Minibinder variants against the mannitol-specific phosphotransferase enzyme IIA component

The surface covered by this binder was a helix and its neighbouring loops on the mannitol-specific phosphotransferase enzyme IIA component from Mycoplasmatota. It had hydrophobic side chains and glycines along the middle and several acidic residues around the rim. All structures and outcomes here came from computation, and none was measured.

Target sequence: MIKNYLNTNNILIGVDIKNKNDAFNKVFECLKKQNAIEDKYLNSMIERDKNSSVAIGNFIAIAHGTVETKDLIKKDAMCILVLKNPIDWDGNEVKVVLGLALSGDKTMDVIGNIGVAFSDEEEVKNFYYKNDLTSNEVLKWLVAHDE

Starting binder sequence: SRRRRERRRSRAMAFRLLRSARRIFRRAHAKGKHGMSEYIRRLYNQISDYFDDPDVPAELEEVLEAAP

The two are predicted to dock like this:
């Protein structure tokens, strides 16, 4: 499921940002580069996060837009940011930011699969905080957990 | 009818969410870990607006209560 939307070009390692607003801008850039979204999708992701934080624990945040703005998505796309240094996101330590631009049912399926994949806090920290992590290693890790 | 198809689709999506929650609990239990309810609740909050079935929140709470 998740591997259908990811390759080494949209898994970014060592991303140097300071706060969640930087993270949203970086996700927007990645999704826009893939021609997946309209410009207003940035504000949709920011508004979605205000309803309830997209940082769910276990070092991840899942940036996605509101259901009401689904028409801003032109094609299915994802990106993953593995941050150089973790940031604070509404009281949660975040090291990994997933950006989603997916049609309705796919968003729910992917969020569910991500939730299962990242459910072991110690495993996530040991893997995503190690030095010299590569985008190919992240892709392989996600494939191994996408069941 | 359109309403019946929409309810079937919503129920199918709810079953997938509940399956994910049960998988998280099984993995946590196999590792001797507890306290996954808040993580699962936060995960549900990411997708709660995609459900048009009011019974789904109650069903999730039943899974969370049965887990320990």
């Amino acid at each position: 499921m998740i591997k259908n939307y990811l390759n080494t070009n949209n898994i970014l390692i060592g991303v140097d940002i300071k706060n969640k607003n930087d993270a949203f801008n970086k996700v927007f850039e990645c999704l826009k580069k893939q021609n997946a979204i309209e410009d207003k999708y940035l504000n949709s992701m920011i508004e979605r996060d205000k309803n309830s934080s997209v940082a769910i624990g276990n070092f991840i945040a899942i940036a996605h837009g509101t259901v009401e703005t689904k028409d801003l998505i032109k094609k299915d796309a994802m990106c993953i940011l593995v941050l150089k240094n973790p940031i604070d996101w509404d009281g949660n330590e975040v090291k990994v930011v997933l950006g989603l631009a997916l049609s309705g049912d796919k968003t729910m399926d992917v969020i569910g699969n991500i939730g299962v994949a990242f459910s072991d806090e110690e495993e996530v920290k040991n893997f995503y905080y190690k030095n010299d992590l590569t985008s190919n290693e992240v892709l392989k890790w996600l494939v191994a957990h996408d069941e | 009818s359109r309403r019946r198809r929409e309810r079937r689709r919503s129920r199918a999506m709810a079953f997938r969410l509940l399956r994910s929650a049960r998988r998280i609990f099984r993995r946590a239990h196999a590792k001797g870990k507890h306290g996954m309810s808040e993580y699962i609740r936060r995960l549900y909050n990411q997708i709660s607006d995609y459900f048009d079935d009011p019974d789904v929140p109650a069903e999730l709470e039943e899974v969370l209560e049965a887990a320990p």

The 68-residue binder laid its first two helices across this surface. Each variant was compared with the reference, meaning the best design up to that point, and its substitutions were carried forward only if it came out ahead.

The variant p.Arg42Ala came out level with the starting design in the prediction. In the binder's second helix, Arg42 had rested against target Ile56 and hydrogen bonded to target Asn92. Alanine kept only the Ile56 contact, and binder Arg27 also lost its links to target Ser119 and Glu123. These polar contacts appeared dispensable.

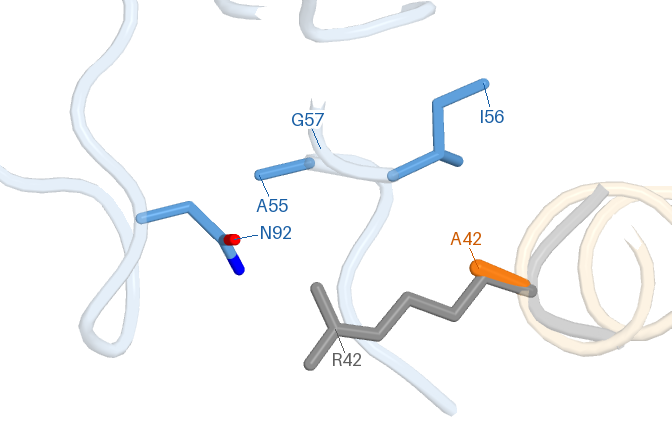
Close-up of p.Arg42Ala, with the old side chain gray, the new one orange and target residues, including Ile56 and Asn92, blue. Only one of the repeated predictions is pictured each time, with dashes for its possible hydrogen bonds; the discussion ignores those that don't recur across predictions.

With p.Tyr39Gly, the design came out far behind in the prediction. Tyr39, in the second helix, had lain against target Ile56, Asn58, Gly115 and Ser119 and hydrogen bonded to the backbone of target Gly115 and Phe118. With glycine, the binder could not be placed reliably. Losing the ring probably emptied a central part of the interface, and glycine may also have loosened the helix.

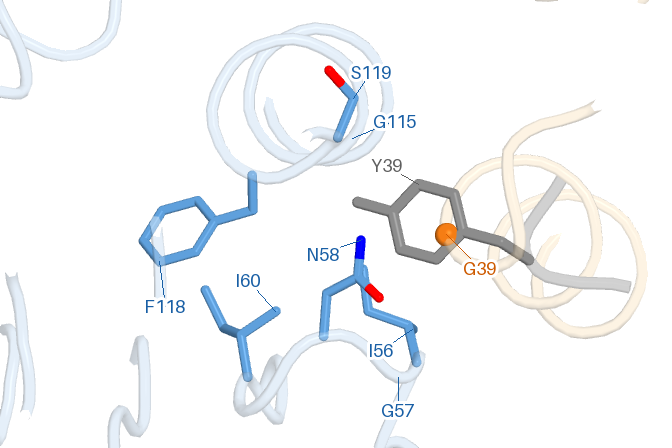
The p.Tyr39Gly site among target Ile56, Asn58, Gly115, Phe118 and Ser119.

The prediction for p.Arg42Gln was about even with the reference. Like alanine, glutamine stayed against target Ile56 without bonding to Asn92, again suggesting that arginine was unnecessary here. A new salt bridge from binder Lys31 to target Glu123 brought no evident benefit.

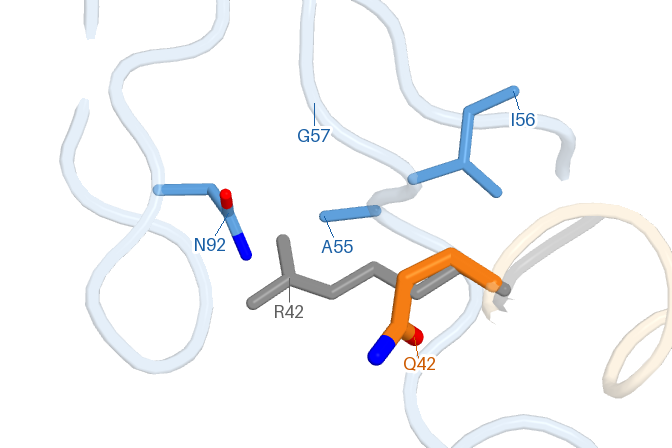
The substitution p.Arg42Gln beside target Ile56 and Asn92.

The variant p.Leu17Phe came out ahead in the prediction and became the reference. Neither side chain at this first-helix position made steady contact with the target. Elsewhere, binder Arg27 settled against target Val116 and lost its salt bridge to Glu123. The larger ring may have adjusted how the helix sat, but the contacts gave no clear explanation.

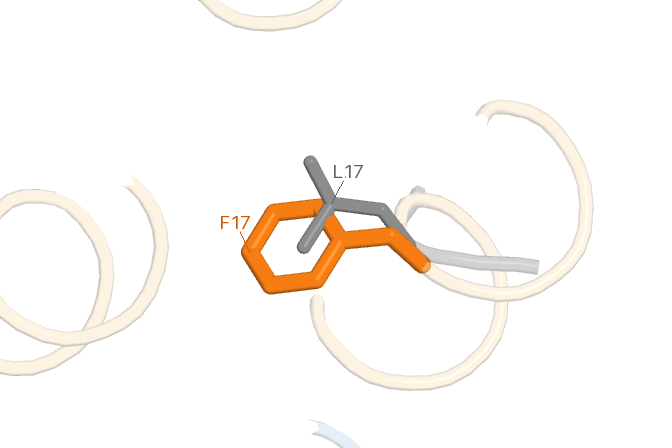
The p.Leu17Phe site, with no target residue close enough to draw.

Together, p.Ser10Tyr/p.Met13Ala came out far ahead in the prediction, and both first-helix substitutions were kept. Ser10 had lacked a steady partner, whereas tyrosine lay against target Gly104, Asp105 and Met108 and hydrogen bonded to the Gly104 backbone. Ala13 still touched target Asp105 and Met108, as methionine had. Binder Glu6 gained a salt bridge to target Lys70, and binder Phe17 reached target Gly112. Less bulk at position 13 may have let the helix sit closer while tyrosine extended the interface, but neither substitution was made alone.

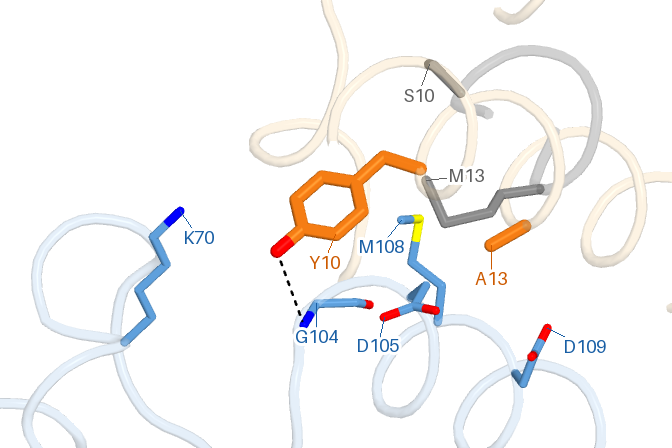
The pair p.Ser10Tyr/p.Met13Ala near target Lys70, Gly104, Asp105 and Met108.

For p.Tyr10Leu/p.Gln46Asn, the prediction showed essentially no change. Leu10 covered the same target residues as tyrosine without the hydrogen bond. In the second helix, the shorter Asn46 preserved glutamine's hydrogen bonds to target Ser53 and His64 but no longer reached Ile56 or Ile111. New contacts, including a salt bridge from binder Asp49 to target Arg48, may have offset those losses.

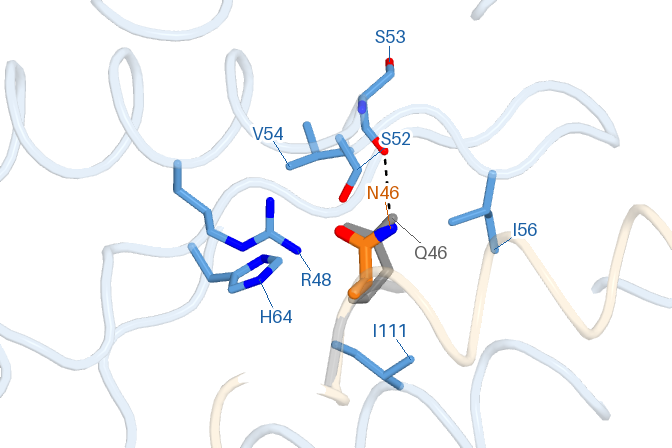
The substitution p.Gln46Asn among target Ser53, Ile56, His64 and Ile111.

The substitution p.Arg27Lys left the design level in the prediction. Arg27, in the first helix, had leaned on target Val116 and hydrogen bonded to its backbone. Lysine kept the positive charge but only grazed target Val116 and Ser119, so arginine's particular contacts seemed to add little.

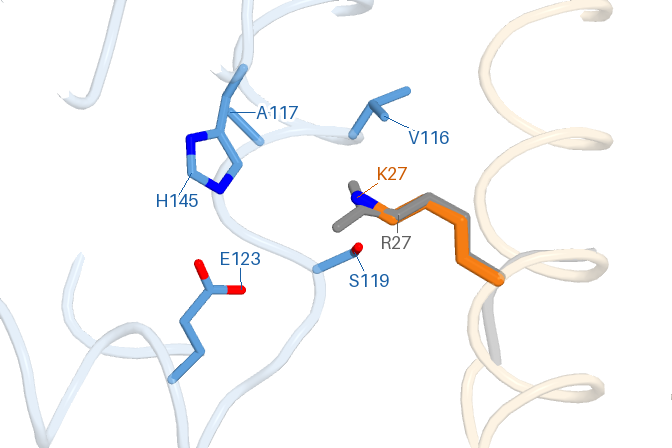
The p.Arg27Lys site near target Val116, Ser119 and Glu123.

With p.Ala13Arg, the binder came out far behind in the prediction. Arginine retained alanine's contacts with target Asp105 and Met108 and added a salt bridge to Asp105. However, binder Arg9 lost its own bridge to that aspartate, binder Arg16 gained one, and binder Glu6 parted from target Lys70. Although its charge suited the acidic patch, the long side chain probably crowded this end of the interface.

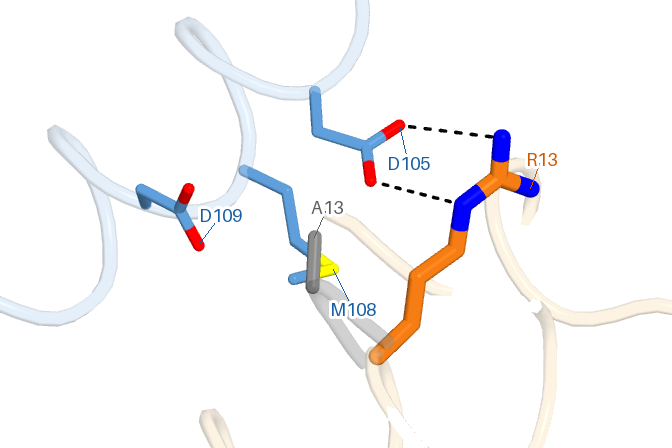
The substitution p.Ala13Arg facing target Asp105, Met108 and Asp109.

The prediction put p.Phe51Val ahead, making it the new reference. Phe51, in the loop after the second helix, had rested on target Met108, which valine only brushed. Removing the ring may have eased crowding around that methionine, although no new contact accounted for the gain.

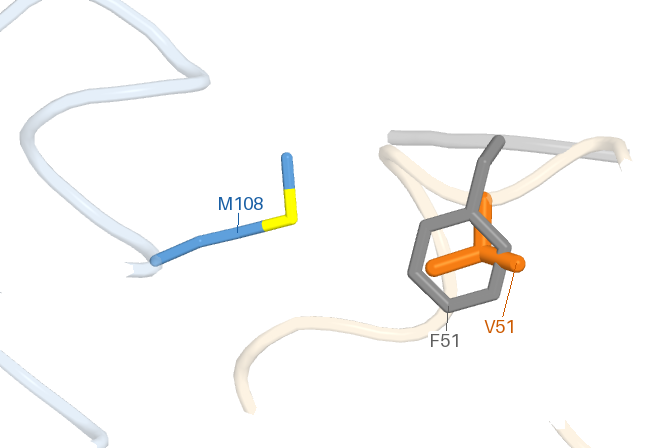
The p.Phe51Val site beside target Met108.

The variant p.Ala13His came out behind in the prediction. Histidine kept the contacts with target Asp105 and Met108 and added a hydrogen bond to target Asp109, but binder Tyr10 lost its bond to the target's Gly104 backbone. As with arginine, an extra polar interaction apparently failed to repay the cost of bulk at position 13.

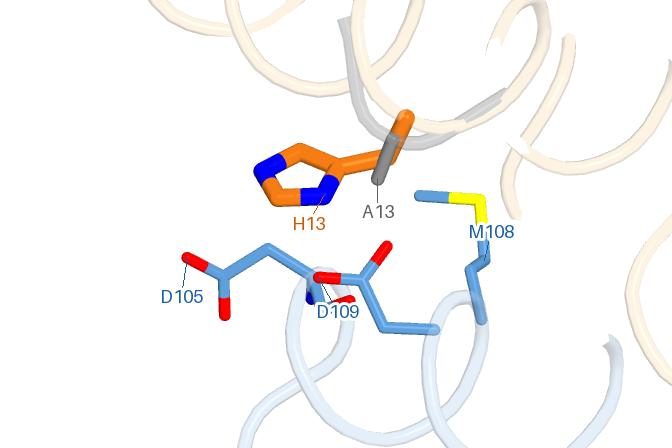
The substitution p.Ala13His against target Asp105, Met108 and Asp109.

With p.Tyr10Ile, the design came out on a par with the reference in the prediction. Isoleucine lost the hydrogen bond to target Gly104 while still covering Gly104, Asp105 and Met108. A branched aliphatic side chain seemed to serve as well as the ring.

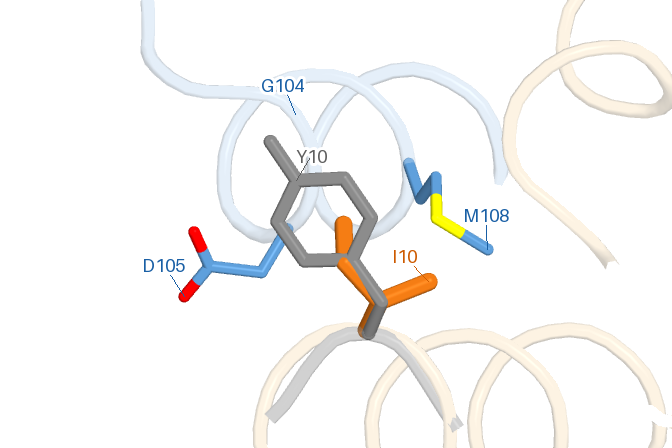
The p.Tyr10Ile site over target Gly104, Asp105 and Met108.

The pair p.Phe25Val/p.Ala66Glu came out ahead in the prediction and was carried forward. Position 25 in the first helix and position 66 in the third had no steady target contact before or after, so the interface did not explain the result. An effect on the binder's own packing or charge balance was possible, and neither substitution could be credited separately.

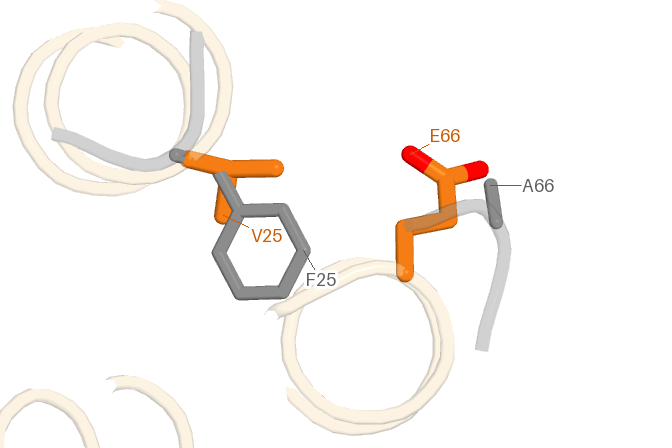
The pair p.Phe25Val/p.Ala66Glu, with no target residue near enough to show.

Combining p.Tyr10His/p.Arg42Glu made no appreciable difference to the prediction. His10 stayed on target Gly104, Asp105 and Met108, and Glu42 stayed on target Ile56, while the hydrogen bonds to target Gly104 and Asn92 disappeared. Even a charge reversal was tolerated at position 42, at least in this pairing.

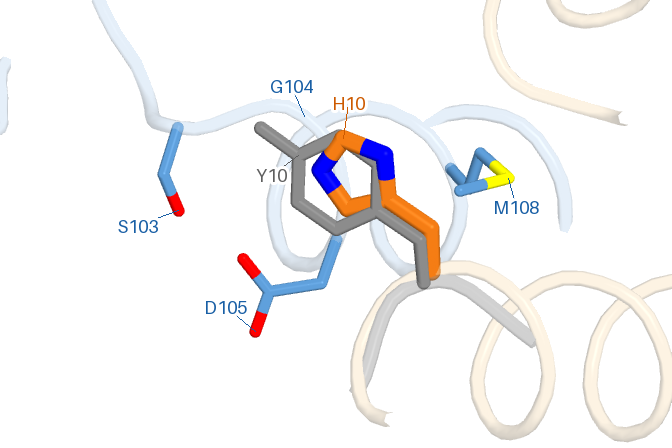
The substitution p.Tyr10His near target Gly104, Asp105 and Met108.

The variant p.Tyr10Asn/p.Tyr39Phe came out about even in the prediction. Asn10 touched target Met108 and hydrogen bonded to the backbone of target Asp105 instead of Gly104. Phe39, lacking the hydroxyl, lost the bond to target Gly115 but kept the ring against target Ile56, Asn58, Gly115 and Ser119. Set beside the glycine result, this suggested that the ring was the important part of Tyr39.

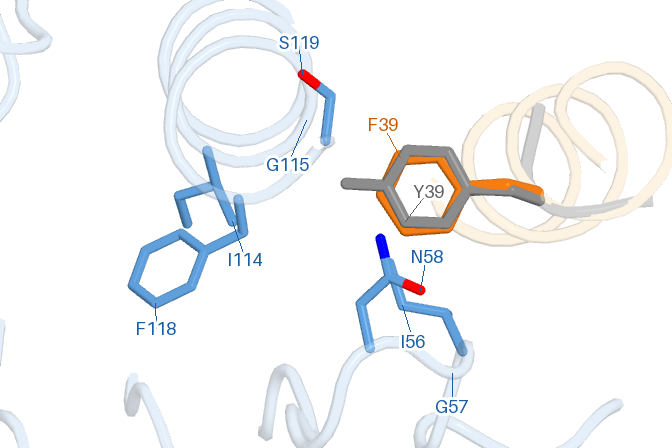
The p.Tyr39Phe site among target Ile56, Asn58, Gly115 and Ser119.

The prediction placed p.Tyr39Phe/p.Ile47Val neither ahead nor behind. Phe39 again preserved the ring contacts without the hydrogen bond. Further along the second helix, Val47 met target Met108 and Ile111 just as isoleucine had, so a slightly smaller hydrophobic side chain appeared sufficient for that patch.

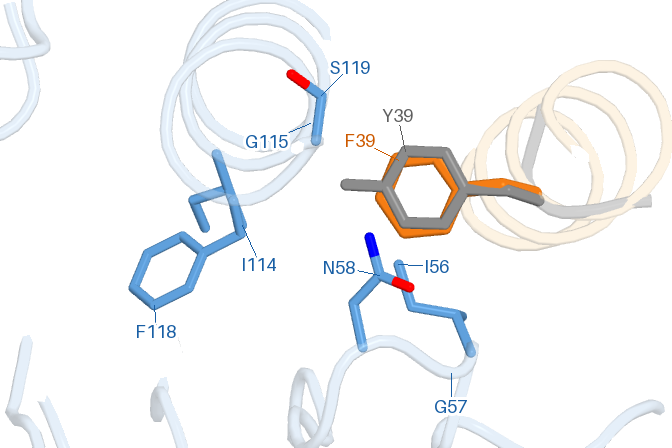
The substitution p.Tyr39Phe with target Ile56, Gly115, Phe118 and Ser119.

On its own, p.Tyr10Leu came out level in the prediction. Leucine maintained contact with target Gly104, Asp105 and Met108 and gave up the backbone hydrogen bond. This agreed with the other replacements of Tyr10, which all still reached target Met108 and suggested that no particular side chain was required.

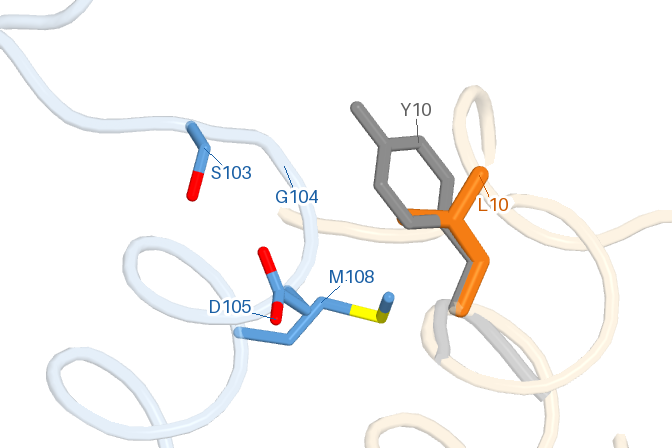
The p.Tyr10Leu site beside target Gly104, Asp105 and Met108.

The best design overall carried p.Ser10Tyr/p.Met13Ala/p.Leu17Phe/p.Phe25Val/p.Phe51Val/p.Ala66Glu. It came out far ahead of the start in the prediction, with a confidently modelled interface.

Final binder sequence: SRRRRERRRYRAAAFRFLRSARRIVRRAHAKGKHGMSEYIRRLYNQISDYVDDPDVPAELEEVLEEAP

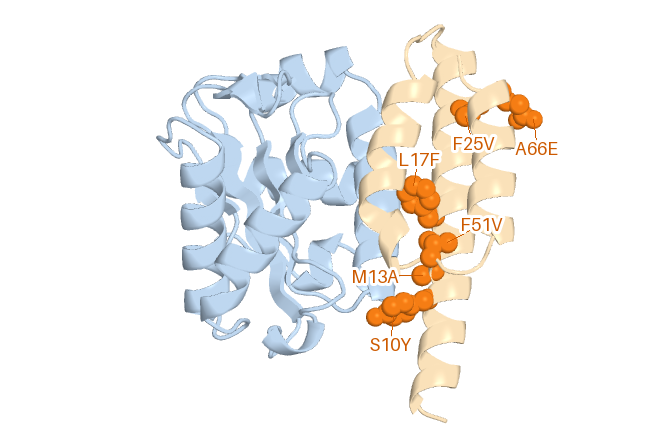
The whole final complex, with the target pale blue, the binder pale orange and side chains that differ from the start as orange spheres.

For this target, the predictions favored an aromatic ring at binder position 39, either tyrosine or phenylalanine, lying between target Ile56, Gly115 and Ser119. Binder Ile24, Leu43, Ile47 and Tyr50 continued the hydrophobic surface along the target helix, and binder Gln46 hydrogen bonded to target Ser53 and His64. Of these, only positions 46 and 47 were varied, accepting asparagine and valine in paired substitutions. Basic binder residues, including Arg9, Arg16, Lys31 and Lys33, met the acidic rim, though their importance went untested.

Around target Asp105 and Met108, the predictions favored a small alanine at binder position 13, a side chain able to reach the methionine from position 10, and valine over phenylalanine at position 51. They also preferred binder Phe17 and the combination of Val25 and Glu66, while position 42 was permissive and position 27 accepted lysine. The changes to avoid were stripping position 39 down to glycine and putting a bulky residue at position 13, even one that offered a new salt bridge or hydrogen bond.